The starting design was a 123-residue nanobody (VHH) directed at the preprotein translocase subunit TatC from Thiomicrospira, whose sequence here may represent a single domain. The nanobody had no reliably modelled position on the target, so none of its residues could be assigned contacts. All structures and effects on binding described here were computed, and it would take experiments to confirm them.

Target sequence: MHKVNLIGLKCPMPLIKFKKFLAENPDLLDLEVHVDDPGAIKDFPVFCKRLGFSFEVAAIEPHIIIKINK

Starting nanobody: QVQLVESGGGLAQAGGSLRLSCAASGRTSSIDVMAWFRQPPGKEREFVAAGFLDNGATYYADSVKGRFTISRDNAKNTVYLQMNSLKPEDTAVYYCAAMRTFRSVRASAFDYWGQGTQVTVSS

Folding the sequences together gives this model.
């Protein structure tokens, strides 16, 4: 499980940075996104569904953690 | 405004099941999150489960994960809480709550509240 730290970023930056990370690391299949922008709870599931990734919201407090499997 | 009405509470035996319903009416199109909270006797209200209406994501308190399932029926503007493997510790007044723009799962972040439905689990 590779951690992707997006804490401190606000919409739209968390998803922009995550997309860039995926492009730079195509072989990483199991990811743990850490983010504190509440908008991520809407944006990341939609993104995952569009690309066929599975996801789980693993935490909301103290910040959002979303586990993603490609 | 948004009105929330809970139903489905009652008495259950330990190991049993109950299904709670929360019917939403009014200006429901602006609601991002519907959630369940509970208040056990003599304790503060605590988070149980949340459903994110736009994308179907769910989130559960650790104490209920694997036993409770939140779901919804968009045609009826209704959110459900399926409560399986009930324990006496699940005894509480259960509240439906709704939030326009998601901020947190803290009770203070929720804009609308139902009146609550009593769930009592006997040993």
């Amino acid at each position: 499980m590779h951690k992707v730290n997006l804490i401190g970023l606000k919409c739209p930056m968390p998803l922009i940075k995550f997309k860039k990370f995926l492009a730079e690391n195509p072989d990483l299949l199991d990811l743990e996104v850490h983010v504190d922008d509440p908008g991520a709870i809407k944006d990341f599931p939609v993104f995952c569904k569009r690309l066929g990734f599975s996801f789980e919201v693993a935490a909301i407090e103290p910040h959002i953690i979303i586990k993603i499997n490609k | 405004q948004v009105q929330l009405v809970e139903s489905g509470g009652g008495l259950a035996q330990a190991g049993g099941s109950l299904r709670l319903s929360c019917a939403a009416s009014g200006r429901t199109s602006s609601i991002d999150v519907m959630a369940w909270f509970r208040q056990p006797p003599g304790k503060e209200r605590e988070f149980v489960a949340a459903g994110f209406l736009d994308n179907g994501a769910t989130y559960y308190a650790d104490s209920v994960k694997g036993r409770f399932t939140i779901s919804r029926d968009n045609a009826k503007n209704t959110v459900y809480l399926q409560m399986n493997s009930l324990k006496p510790e699940d005894t509480a007044v259960y509240y439906c709550a709704a939030m326009r723009t998601f901020r947190s799962v803290r009770a203070s972040a929720f804009d609308y509240w139902g009146q609550g439905t009593q769930v009592t689990v006997s040993s």

Residues are numbered sequentially along each chain, not by an antibody numbering scheme. Every substitution was made in the nanobody, and each design was built on and compared with the parent, meaning the best design up to that point.

The first design carried G56D, which put an acidic side chain on a CDR2 glycine with no known contacts. Predicted affinity stayed about level, and the substitution was not kept. Asp56 formed a salt bridge with Lys49 on a target helix, but that pairing was apparently not enough to improve this sequence.

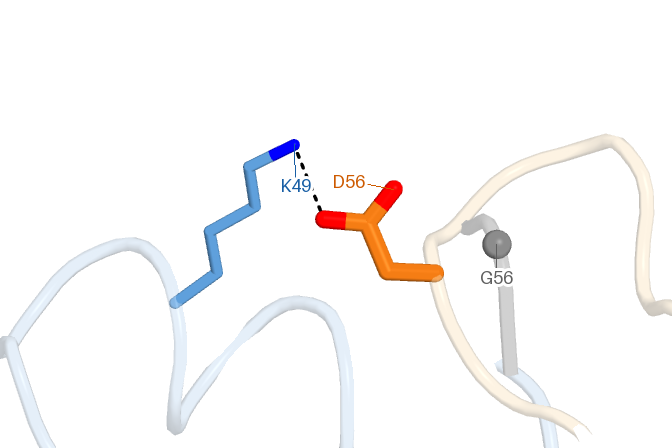
G56D beside target Lys49, with the old side chain in gray, the new one in orange and target residues in blue. Only one of the repeated predictions is pictured each time, with dashes for its possible hydrogen bonds; the discussion ignores those that don't recur across predictions.

A57V enlarged the neighboring CDR2 alanine, which also lacked defined partners. The design was about as good a predicted binder as the parent, which stayed in place. The new valine packed against the target's Pro45, Phe55 and Val57. This nonpolar patch suits a valine chemically, yet the contacts brought no clear gain.

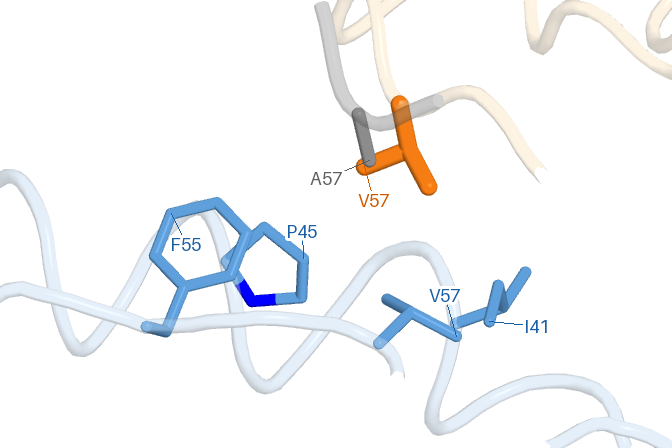
A57V with target Ile41, Pro45, Phe55 and Val57.

The next design combined F52M in CDR2 with F102W and R106G in CDR3, all at positions without established contacts. Predicted affinity fell. The design swapped one aromatic ring for a flexible chain, enlarged another and removed a positive charge, but its placement remained uncertain and the loss could not be traced to any one change.

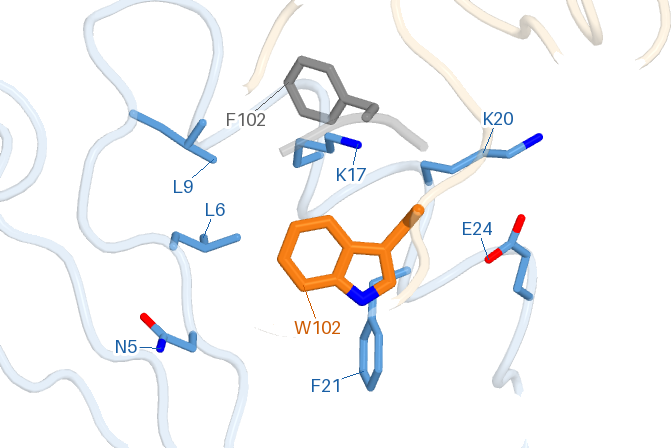
F102W, with the old binder overlaid on the new pose, near target residues including Leu6, Leu9, Lys17 and Phe21.

G56L and Y59R gave CDR2 a leucine in place of glycine and an arginine in place of an aromatic ring, again where the old partners were unknown. The result was a poorer predicted binder. It found no dependable pose, so there were no contacts to explain the decline.

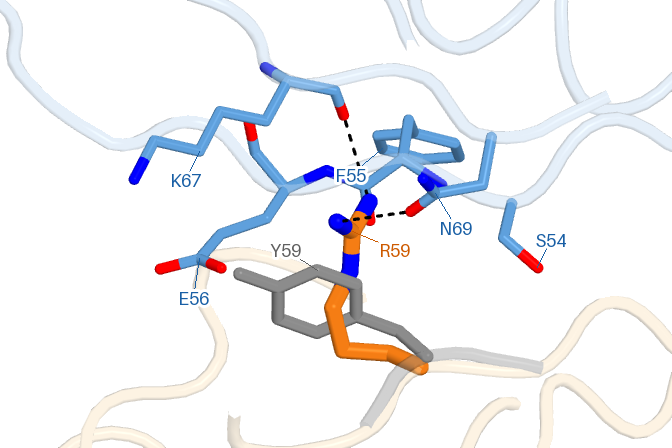
Y59R, with the old binder overlaid on the new pose, near target Ser54, Phe55, Glu56, Lys67 and Asn69.

V105R replaced a CDR3 valine, which had no assigned contacts, with a long, positively charged residue. Predicted affinity dropped, and the nanobody still did not settle on the target. Since this was the only change, the position may prefer a compact nonpolar side chain, although no contacts were available to support that reading.

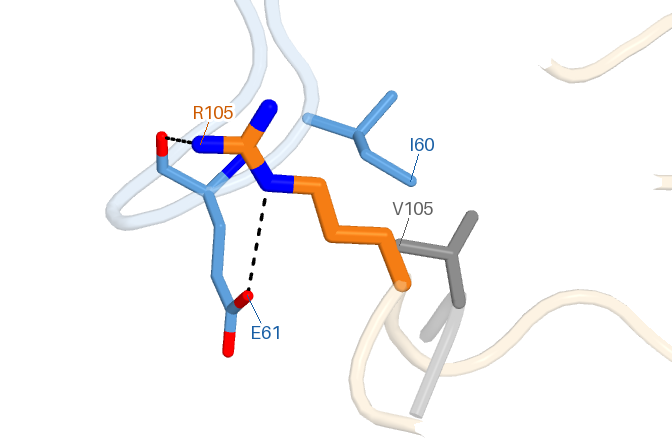
V105R with target Ile60 and Glu61.

F52I, N55D and Y59P altered CDR2 together, at residues whose partners were still undefined. This design was a poorer predicted binder than the parent and had no trustworthy pose. Losing the aromatic rings, adding a charge or constraining the backbone with proline could each have contributed.

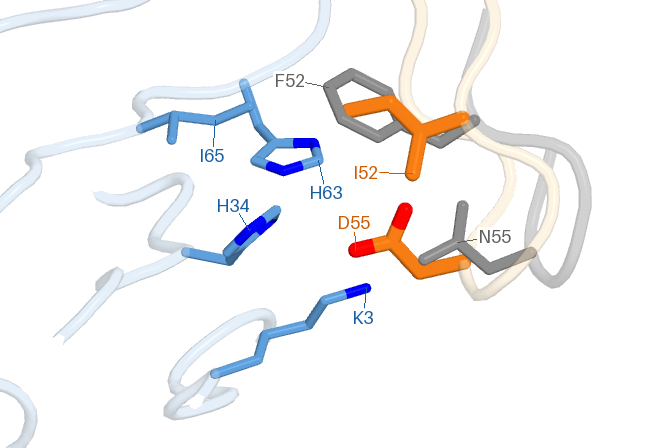
N55D and F52I, with the old binder overlaid on the new pose, near target Lys3, His34, His63 and Ile65.

L53I and N55V placed β-branched, nonpolar residues at CDR2 positions that had no known contacts. Predicted affinity rose, and the design became the parent. Val55 lay against the target's helical Lys42 and Pro45, and its backbone hydrogen-bonded to Lys49, while Ile53 made no lasting contact. A proline ring and the hydrocarbon part of a lysine offer a plausible seat for valine. Ile53 may have helped to shape the loop, however, and the credit belonged to the pair.

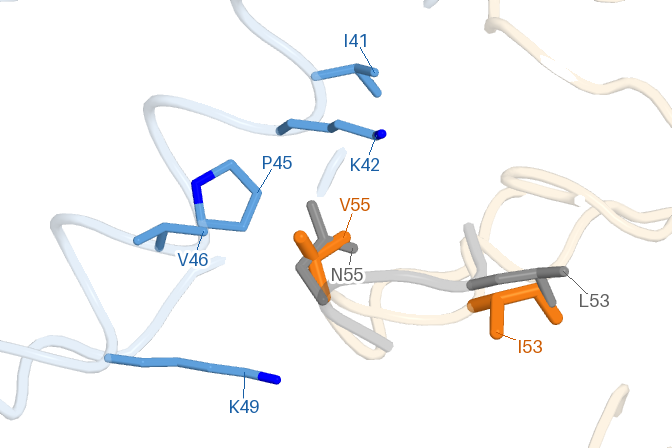
N55V and L53I with target Ile41, Lys42, Pro45, Val46 and Lys49.

A109Y introduced a large aromatic residue in CDR3, where the alanine had made no consistent contact with the target. The design was a better predicted binder and took over as parent. Tyr109 did not engage the target either, but the nanobody's Ser104 gained a hydrogen bond to Glu61 in a target loop. The benefit was probably indirect, perhaps because the tyrosine supported a CDR3 conformation that presented Ser104 well.

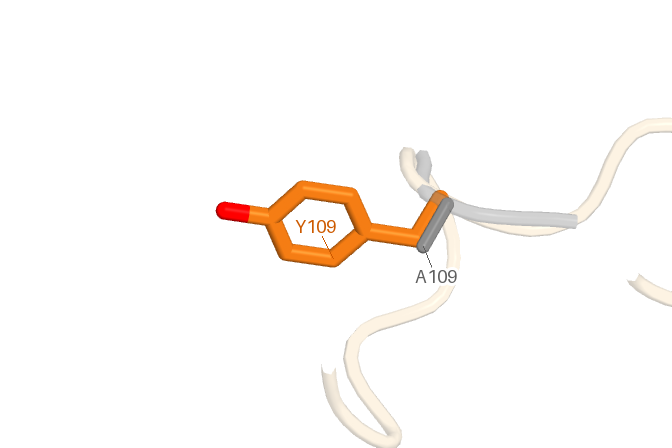
A109Y, with no target residue near enough to be drawn.

V55Q exchanged the CDR2 valine for a longer, polar residue. In the parent, Val55 rested on target Lys42 and hydrogen-bonded through its backbone to Lys49. Predicted affinity fell, so valine stayed. Gln55 kept those interactions, touched Pro45 and added a hydrogen bond to the backbone of target Ile41. The contacts alone did not explain the loss, but the cost of immobilizing and desolvating a flexible amide may have exceeded the value of its new bond.

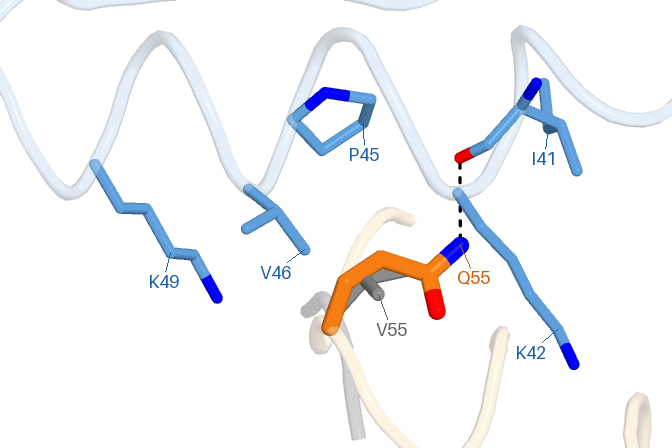
V55Q with target Ile41, Lys42, Pro45, Val46 and Lys49.

Another design joined Y59F in CDR2 to F102Y and R106K in CDR3. The nanobody's Tyr59 had lain along target Val57, Ala58, Ala59 and Ile60, a strand and the start of the following loop. Its Phe102 had packed against target Pro38, Ile41 and Ile60, and its Arg106 had formed a salt bridge with Glu61. This was a much poorer predicted binder, and it no longer held a reliable pose. Each exchange was chemically conservative, but all affected interface residues. A hydroxyl at 102 might sit badly among nonpolar partners, and lysine has less reach than arginine, though the effects could not be separated.

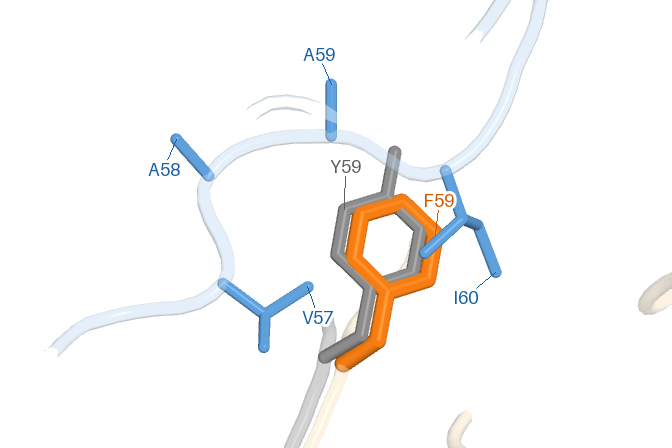
Y59F with target Val57, Ala58, Ala59 and Ile60.

T58V replaced the hydroxyl of a CDR2 threonine with a methyl group, at a position that only grazed target Val57. Predicted affinity was essentially unchanged, and threonine was retained. The valine made the same marginal contact, which suggested that the interface depended little on the polarity of this side chain.

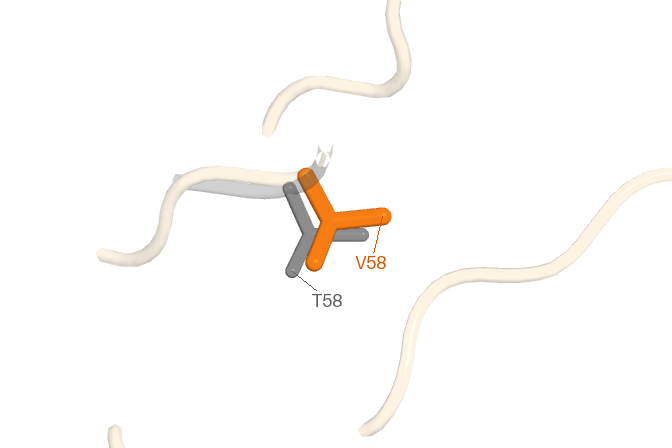
T58V, with no target residue within drawing distance.

G56D was then made in the parent carrying Ile53, Val55 and Tyr109, where Gly56 just brushed target Lys49. Predicted affinity rose, and the substitution was carried forward. Asp56 formed a salt bridge with Lys49, while the backbone hydrogen bond from Val55 to that lysine disappeared. The same bridge had brought no gain in the starting sequence. It probably paid off here because the rest of the interface now held CDR2 in position.

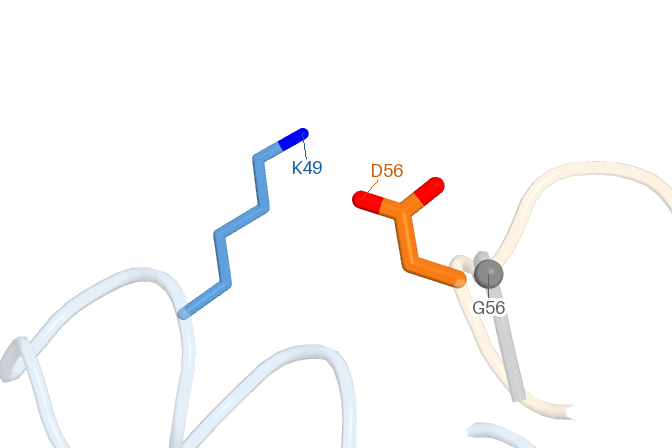
G56D with target Lys49.

Y59F was next made on its own, removing the hydroxyl from the tyrosine that covered the target from Val57 to Ile60. Predicted affinity fell sharply, and the parent was kept. Phe59 covered the same residues, but the charge pairing elsewhere changed: the nanobody's Asp56 lost its salt bridge to target Lys49, and its Asp54 gained one to Lys42. The loss may therefore have reflected a shift of CDR2 in this sequence more than weaker packing by the ring.

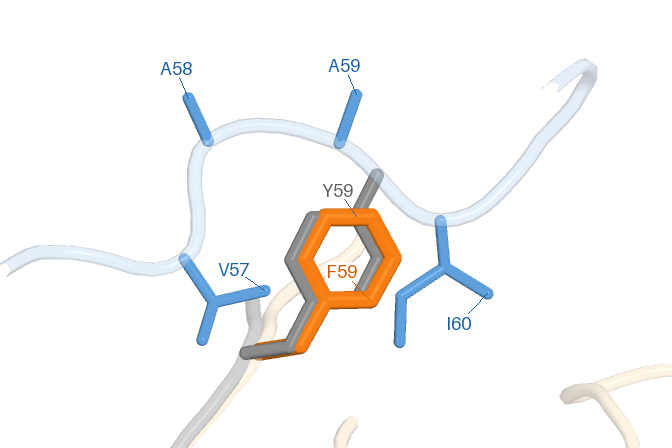
Y59F alongside the target stretch from Val57 to Ile60.

V55E, Y59M and S104R were introduced together. The nanobody's Val55 had packed on target Lys42, Tyr59 had spanned Val57 to Ile60, and Ser104 had hydrogen-bonded to Glu61. The design was a far poorer predicted binder and could not be placed with confidence. Glutamate near a lysine and arginine near a glutamate look complementary, but both were larger than the residues they replaced, and methionine lacks a flat ring. Any of these differences might have disturbed the fit.

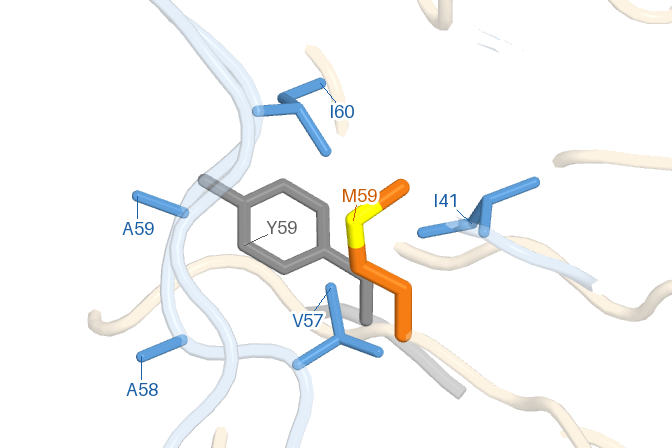
Y59M with target Ile41, Val57, Ala58, Ala59 and Ile60.

D32E in CDR1 was combined with D54G and Y59F in CDR2. In the parent, Asp32 formed a salt bridge with target Lys42, Asp54 had no stable contact, and Tyr59 lay along Val57 to Ile60. This design was a better predicted binder and became the parent. Glu32 packed against Lys42 without the salt bridge, Gly54 stayed out of contact, Phe59 kept the tyrosine's partners, and Val55 gained packing on target Pro45.

The contrast with Y59F alone showed how much the surrounding sequence mattered. Without Asp54, the alternative bridge to Lys42 could not form, and glycine may also have let the loop settle more closely on the helix. This remained an inference, since neither D32E nor D54G was tested separately.

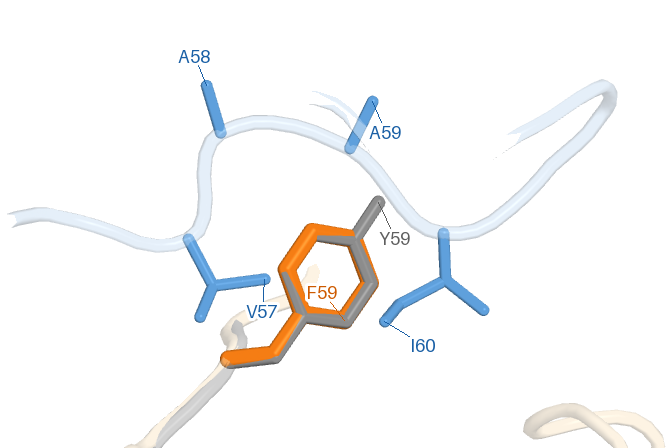
Y59F against target Val57, Ala58, Ala59 and Ile60.

F52Y added a hydroxyl to the CDR2 phenylalanine that packed against target Ile41. Predicted affinity fell steeply, the pose became unreliable, and the substitution was dropped. The ring probably occupied a snug, nonpolar site with no room or hydrogen-bonding partner for the added group.

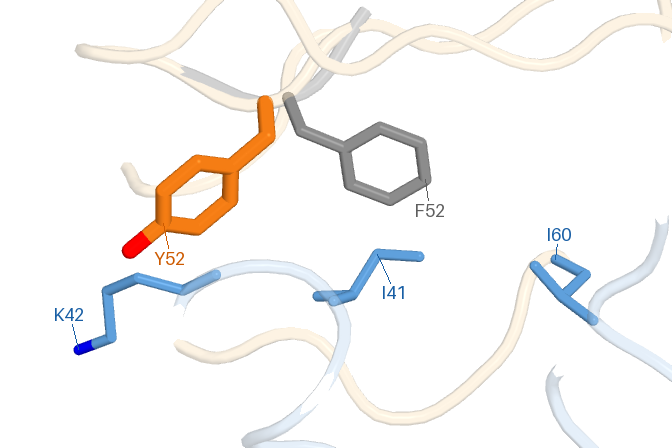
F52Y with target Ile41, Lys42 and Ile60.

The best design overall carried D32E, L53I, D54G, N55V, G56D, Y59F and A109Y. It was a far better predicted binder than the starting nanobody, and its interface was modelled with confidence.

Final nanobody: QVQLVESGGGLAQAGGSLRLSCAASGRTSSIEVMAWFRQPPGKEREFVAAGFIGVDATFYADSVKGRFTISRDNAKNTVYLQMNSLKPEDTAVYYCAAMRTFRSVRASYFDYWGQGTQVTVSS

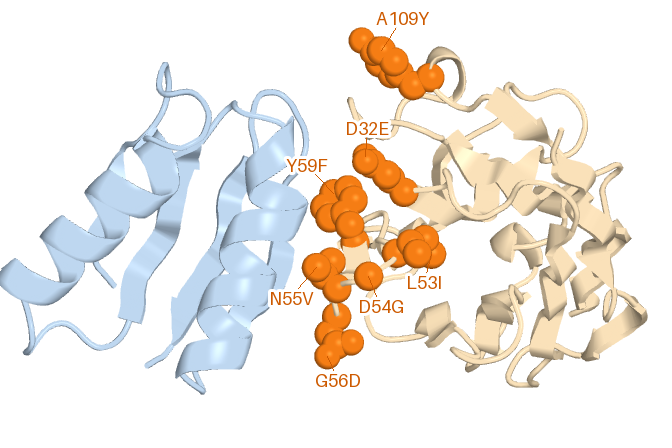
The whole final complex, with the target in pale blue, the binder in pale orange and the side chains that differ from the start as orange spheres.

Against this target, the predictions favored nonpolar coverage of the surface running from the helix to the strand and its adjoining loop. The nanobody's Phe52 met target Ile41, Phe102 met Pro38, Ile41 and Ile60, and a ring at 59 covered Val57 to Ile60. Smaller nonpolar residues filled in around them, with Val55 on target Lys42 and Pro45, Ala57 on Phe55, and Val105 on Ile60.

Polar contacts completed the modelled interface. An acid at nanobody position 56 paired with target Lys49, Ser104 and Arg106 engaged Glu61, and framework Lys65 paired with Glu56. Target Lys42 received packing from Glu32 and a backbone hydrogen bond from Ile53. Tyrosine was favored over alanine at 109 despite making no steady contact.

The predictions argued against a hydroxyl on the ring at 52, glutamine at 55 and, in the starting sequence at least, arginine at 105. Every design that replaced the ring at 59 with a nonaromatic residue also fared worse, though always alongside other substitutions. Phenylalanine at 59 was favored only in the company of Glu32 and Gly54, and without them the predictions preferred tyrosine.